Biochemist: The target is a VirG-like protein from Gammaproteobacteria, possibly a single domain, and the binder is a nanobody.

The target sequence: MRKIFRIALMAATLAGFTGMAQAVEVETAPEPTQDPIVQQLKLNNDQIAKIKALHKQLEADVFKIPTDSVKNGSLINVIQSGKWDEKAVREQLAAFSHIEEQARYYRMKYYFDVSQILTPEQRAEVRSQFAQAMSR

The starting nanobody: QLQLVESGGGLVQAGGSLRLSCTASGRADYMGWFRQGPGKEREFVALISLSDGSTYYADSVKGRFTISRDNAKNTLYLQMNSLKSEDTAVYYCAARGRLRGYNVFKTYWGKGTRVTVSS

Where is the site?

Structural biologist: It spans target Gln22 to Glu31, which includes a short strand, and a helix from His55 to Lys64 with the following loop to Asp68. Numbering is sequential along each chain, not an antibody scheme. All structures and binding effects here are computed from modelled interfaces, not measured.

Biochemist: Does changing binder tyrosine 102 to leucine and lysine 106 to tyrosine raise, lower or preserve binding?

Structural biologist: It lowers predicted binding sharply. Leu102 loses the contact with target Gln34, while Tyr106 touches target Ala23 and Glu25. Binder Arg98 also loses its salt bridge to target Glu31. Removing a positive charge near an acidic strand may hurt, though neither change is isolated. The start remains the parent sequence, on which the next round builds.

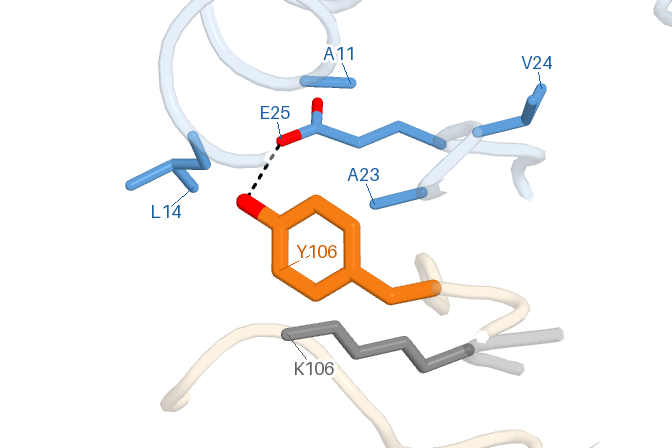
Lysine 106 to tyrosine, with the old side chain gray, the new one orange, and target residues including Ala23 and Glu25 blue. These views use one predicted model apiece and draw its polar contacts as dashes; the description keeps to bonds found in a majority of the models.

Biochemist: Is the interaction likely to be reinforced by aspartate 52 to valine, phenylalanine 105 to arginine and lysine 106 to histidine?

Structural biologist: No, it is predicted to be badly undermined, with no reliable pose. In the parent sequence, Asp52 pairs with target Lys56, Phe105 rests against target Thr28, Glu59 and Val62, and Lys106 touches target Ala23. Disturbing any of these could contribute.

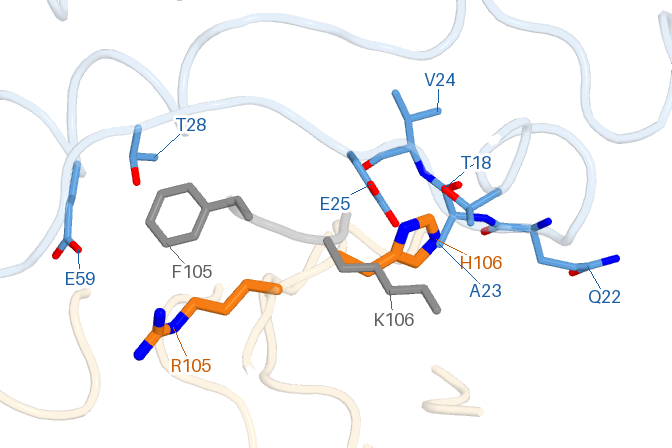
Phenylalanine 105 to arginine and lysine 106 to histidine, laid onto the earlier pose, near target Ala23, Thr28 and Glu59.

Biochemist: What do tyrosine 30 to leucine and glycine 97 to glutamate do to affinity?

Structural biologist: They lower predicted affinity. Leu30 still touches target Phe63 but lacks the hydroxyl to hydrogen-bond with target Glu59. Binder Glu97 finds no lasting partner.

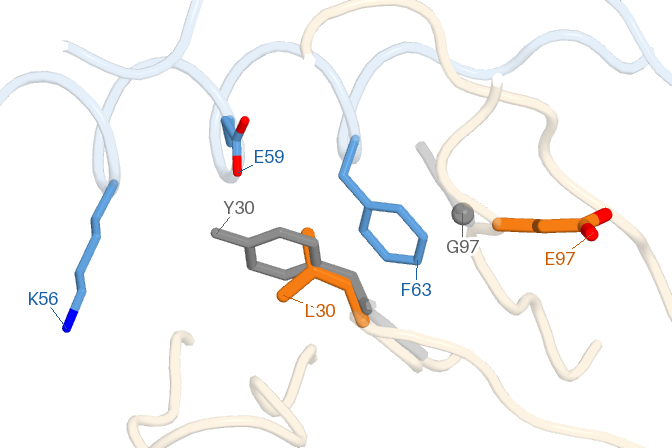
Tyrosine 30 to leucine and glycine 97 to glutamate, with target Lys56, Glu59 and Phe63.

Biochemist: Does tyrosine 30 to glutamate alone raise, lower or preserve binding?

Structural biologist: It lowers computed binding greatly, leaving the placement uncertain. The ring that lies against target Glu59 and Phe63 is gone, and the new carboxylate probably repels Glu59.

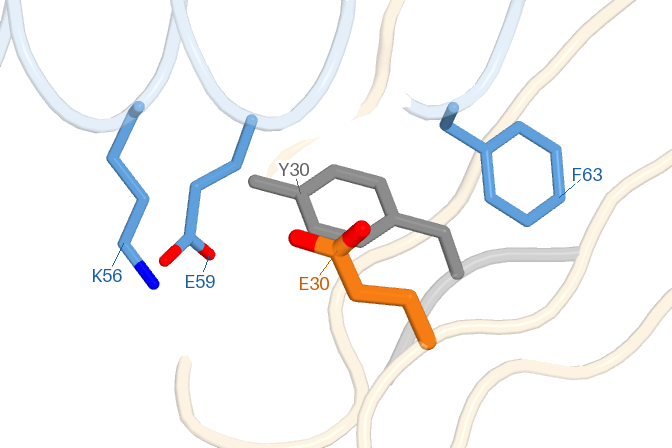
Tyrosine 30 to glutamate, near target Glu59 and Phe63.

Biochemist: Is methionine 31 to lysine likely to reinforce the interaction?

Structural biologist: No, the prediction is far weaker, without a dependable complex. Binder Met31 only grazes target Phe63, so contacts explain little. A charge here might disturb the nanobody's own core.

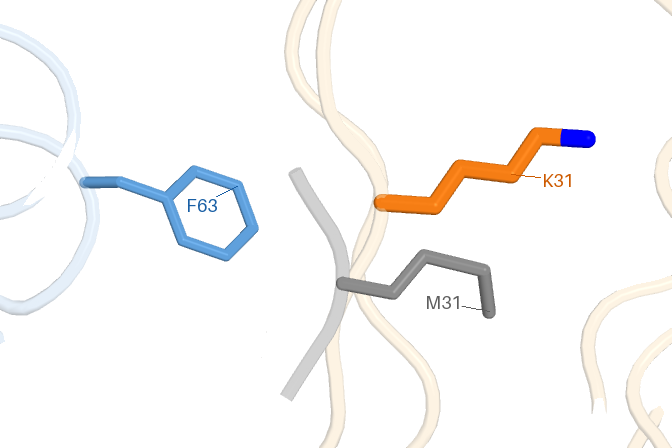
Methionine 31 to lysine, with target Phe63.

Biochemist: What happens to affinity with aspartate 52 to tyrosine, arginine 96 to leucine and valine 104 to threonine?

Structural biologist: Predicted affinity falls steeply, and no convincing pose emerges. Leucine cannot reproduce Arg96's hydrogen bonds to the target backbone at Val62, Phe63 and Ile65. The charge facing target Lys56 also disappears, and Val104's contact with target Glu25 may suffer.

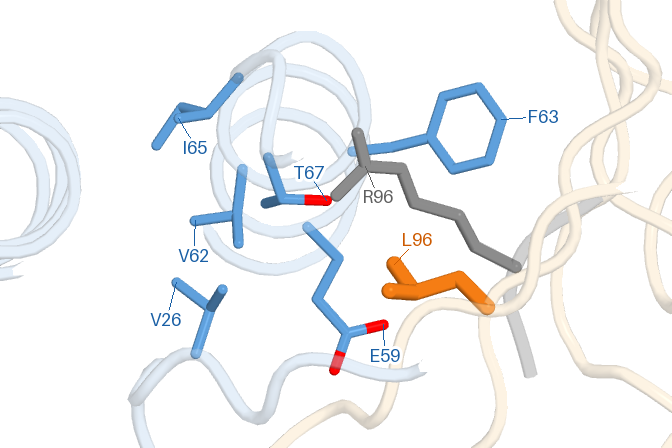
Arginine 96 to leucine, near target Val62, Phe63 and Ile65.

Biochemist: Does valine 104 to asparagine raise, lower or preserve binding?

Structural biologist: It lowers modelled binding. Valine touches target Glu25, whereas asparagine touches target Val26 and Glu27. The neighbouring binder residues pair backbone to backbone with the target, and valine may better support that extended shape.

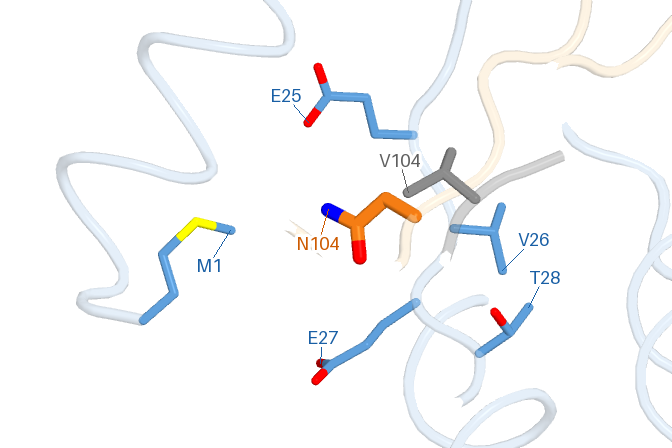
Valine 104 to asparagine, beside target Glu25, Val26 and Glu27.

Biochemist: Are serine 54 to glycine, alanine 95 to valine and arginine 96 to glutamate likely to reinforce the interaction?

Structural biologist: No, they are expected to undermine it severely, and the binder cannot be placed reliably. Glycine lacks the hydroxyl that bonds to target Lys56, and glutamate cannot donate arginine's hydrogen bonds to the target backbone. Valine adds bulk where Ala95 skims target Phe63. Their effects cannot be separated.

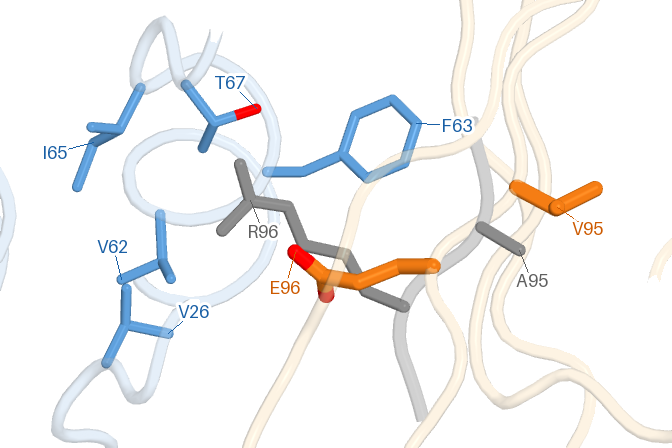
Arginine 96 to glutamate and alanine 95 to valine, with target Val62, Phe63 and Ile65.

Biochemist: What do arginine 96 to tyrosine and phenylalanine 105 to lysine do to affinity?

Structural biologist: They lower it in the prediction. Tyr96 lies against target Val62 and Phe63 without arginine's hydrogen bonds. Lys105 keeps the backbone bond to target Val26 and gains a salt bridge to target Glu59, but leaves Val62. The new charge pair apparently does not cover the losses.

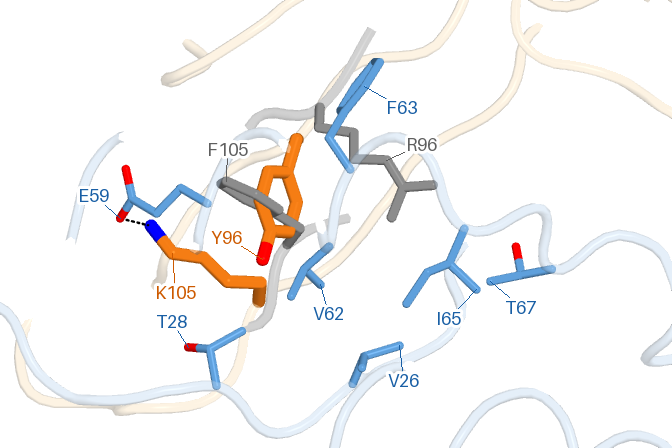
Phenylalanine 105 to lysine and arginine 96 to tyrosine, near target Glu59, Val62 and Phe63.

Biochemist: Does glycine 32 to leucine raise, lower or preserve binding?

Structural biologist: It lowers predicted binding. Leucine, like glycine, hardly reaches target Phe63, yet binder Phe34, Phe44 and Leu47 all lose contact with that ring. Despite new contacts elsewhere, the bulk seems to disrupt its pocket.

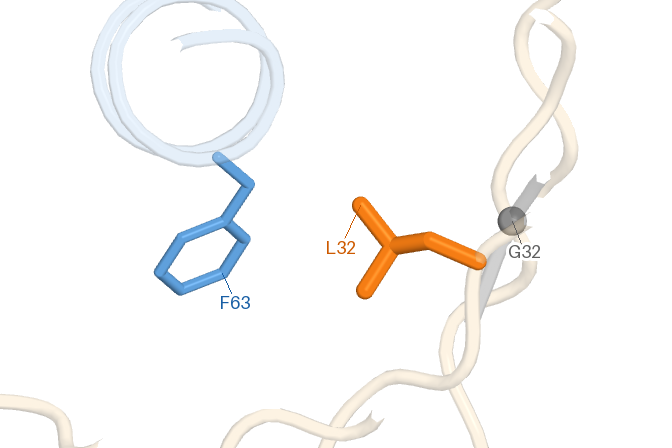
Glycine 32 to leucine, with target Phe63.

Biochemist: Is tyrosine 102 to methionine likely to reinforce the interaction?

Structural biologist: No, it is predicted to stay about as it is. The contact with target Gln34 disappears, which suggests it matters little. The parent sequence is still the start.

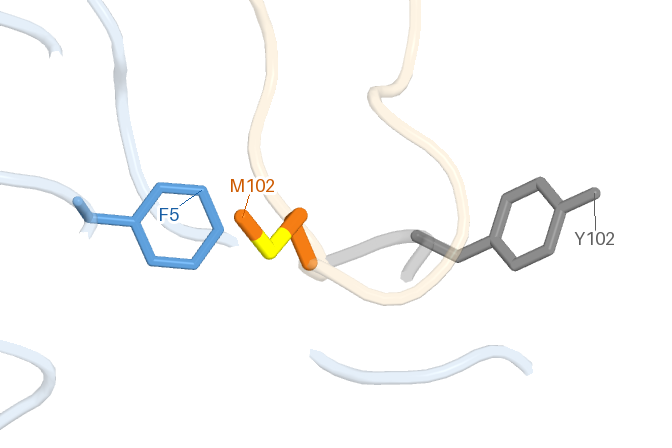
Tyrosine 102 to methionine, with the old binder laid onto the new pose, near target Phe5.

Biochemist: What do serine 49 to isoleucine and lysine 106 to arginine do to affinity?

Structural biologist: They raise predicted affinity, and both enter the parent sequence. Ser49 has no steady partner, but Ile49 leans on target Lys56, plausibly along its hydrocarbon stem. Arg106 still touches target Ala23 and adds a salt bridge to target Glu25, perhaps through its longer reach. Either or both could account for the gain.

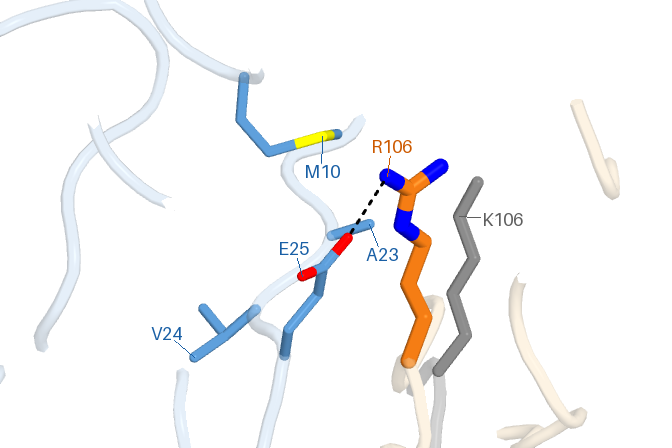
Lysine 106 to arginine, beside target Ala23 and Glu25.

Biochemist: Does valine 104 to lysine raise, lower or preserve binding?

Structural biologist: It roughly preserves computed binding and is not carried forward. In this parent sequence, Val104 touches target Arg6, Val26 and Glu27. Lysine forms a salt bridge with target Glu25 but sits near Arg6, so attraction and repulsion may cancel.

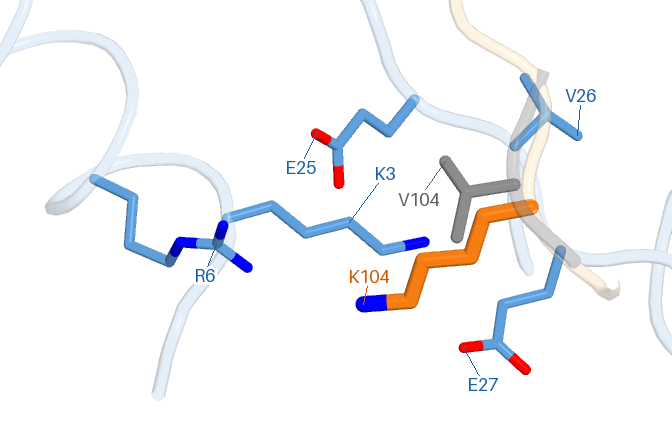
Valine 104 to lysine, near target Arg6, Glu25 and Glu27.

Biochemist: Is the interaction likely to be reinforced by isoleucine 49 to serine, arginine 96 to glutamine and arginine 106 to lysine?

Structural biologist: No, it is predicted to weaken. The reversions give up the packing against target Lys56 and the salt bridge to target Glu25. Gln96 touches target Phe63 as arginine does, and its own effect is unclear.

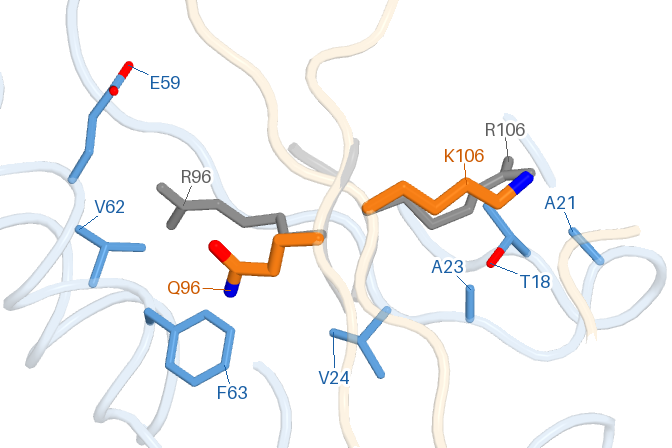
Arginine 106 to lysine and arginine 96 to glutamine, with target Ala23, Val62 and Phe63.

Biochemist: What does threonine 107 to alanine do to affinity?

Structural biologist: It raises modelled affinity and joins the parent sequence. The backbone hydrogen bond to target Val24 persists, while binder Leu99 and Val104 lose packing against target Glu25 and Glu27, respectively. The threonine side chain appears dispensable, but the contacts do not explain the gain.

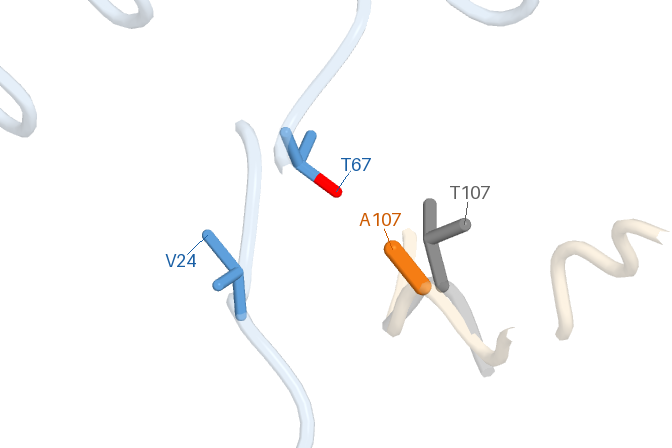
Threonine 107 to alanine, near target Val24 and Thr67.

Biochemist: Do serine 54 to aspartate, arginine 96 to histidine and leucine 99 to valine raise, lower or preserve binding?

Structural biologist: They raise predicted binding, and all are kept. Asp54 turns a hydrogen bond with target Lys56 into a salt bridge. His96 rests against target Val62 and Phe63, giving up arginine's bonds to the target backbone, so those seem not to be essential. Val99, like leucine, only brushes target Glu25. The new charge pair may drive the gain, but no round isolates it.

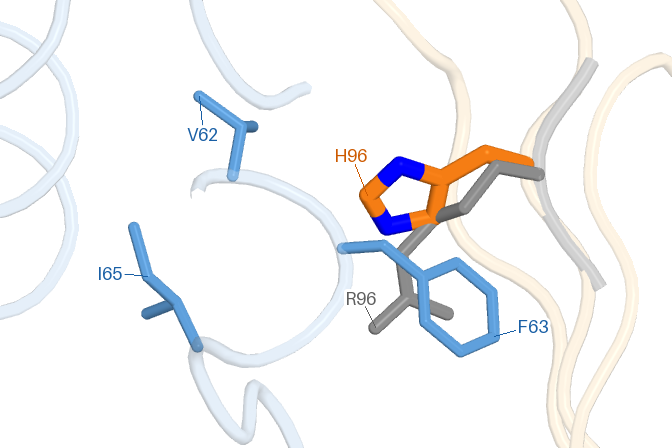
Arginine 96 to histidine, beside target Val62, Phe63 and Ile65.

Biochemist: Are tyrosine 30 to phenylalanine, glycine 32 to arginine and arginine 106 to lysine likely to reinforce the interaction?

Structural biologist: No, predicted binding is far poorer, with no trustworthy pose. Phe30 lacks the hydroxyl for target Glu59, Arg32 brings bulk and charge near target Phe63, and Lys106 may forfeit the bridge to target Glu25. Any could contribute.

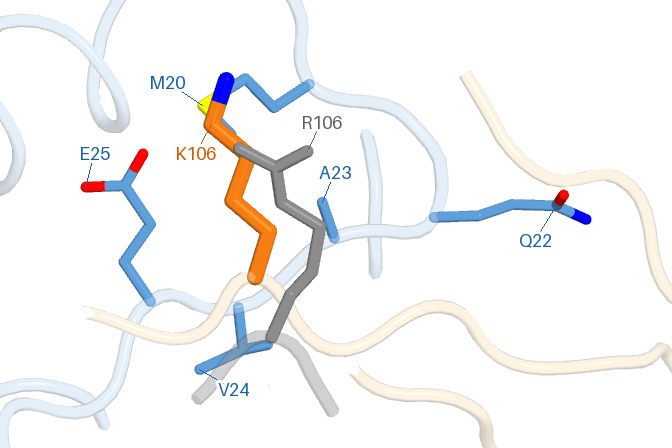
Arginine 106 to lysine, near target Ala23 and Glu25.

Biochemist: Which design is best overall?

Structural biologist: The one carrying Ile49, Asp54, His96, Val99, Arg106 and Ala107. It is predicted to bind far better than the start, with a confidently modelled interface.

Its sequence: QLQLVESGGGLVQAGGSLRLSCTASGRADYMGWFRQGPGKEREFVALIILSDGDTYYADSVKGRFTISRDNAKNTLYLQMNSLKSEDTAVYYCAAHGRVRGYNVFRAYWGKGTRVTVSS

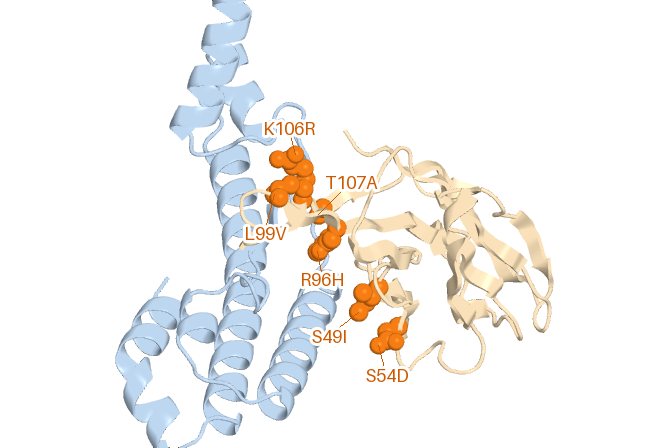
The whole final complex, with the target pale blue, the binder pale orange and side chains that differ from the start as orange spheres.

Biochemist: What does this target want from a binder?

Structural biologist: The predictions favor an aromatic and hydrophobic pocket for target Phe63, lined by binder Tyr30, Phe34, Phe44, Leu47 and His96, with Gly32 leaving room. They also favor backbone pairing of binder Asn103, Phe105 and Ala107 with target Thr28, Val26 and Val24. Binder position 104 accepts valine or lysine, and 102 tolerates methionine.

Around this they favor complementary charges: binder Asp52 and Asp54 at target Lys56, with Ile49 alongside, and binder arginines at 42 for target Asp68, 98 for target Glu31 and Glu59, and 106 for target Glu25.

In the binder, they disfavor glutamate at 30, lysine at 31, bulk at 32 and asparagine at 104. Replacing Asp52 or Phe105, or removing Tyr30's hydroxyl, also looks risky, though none of those effects is seen in isolation.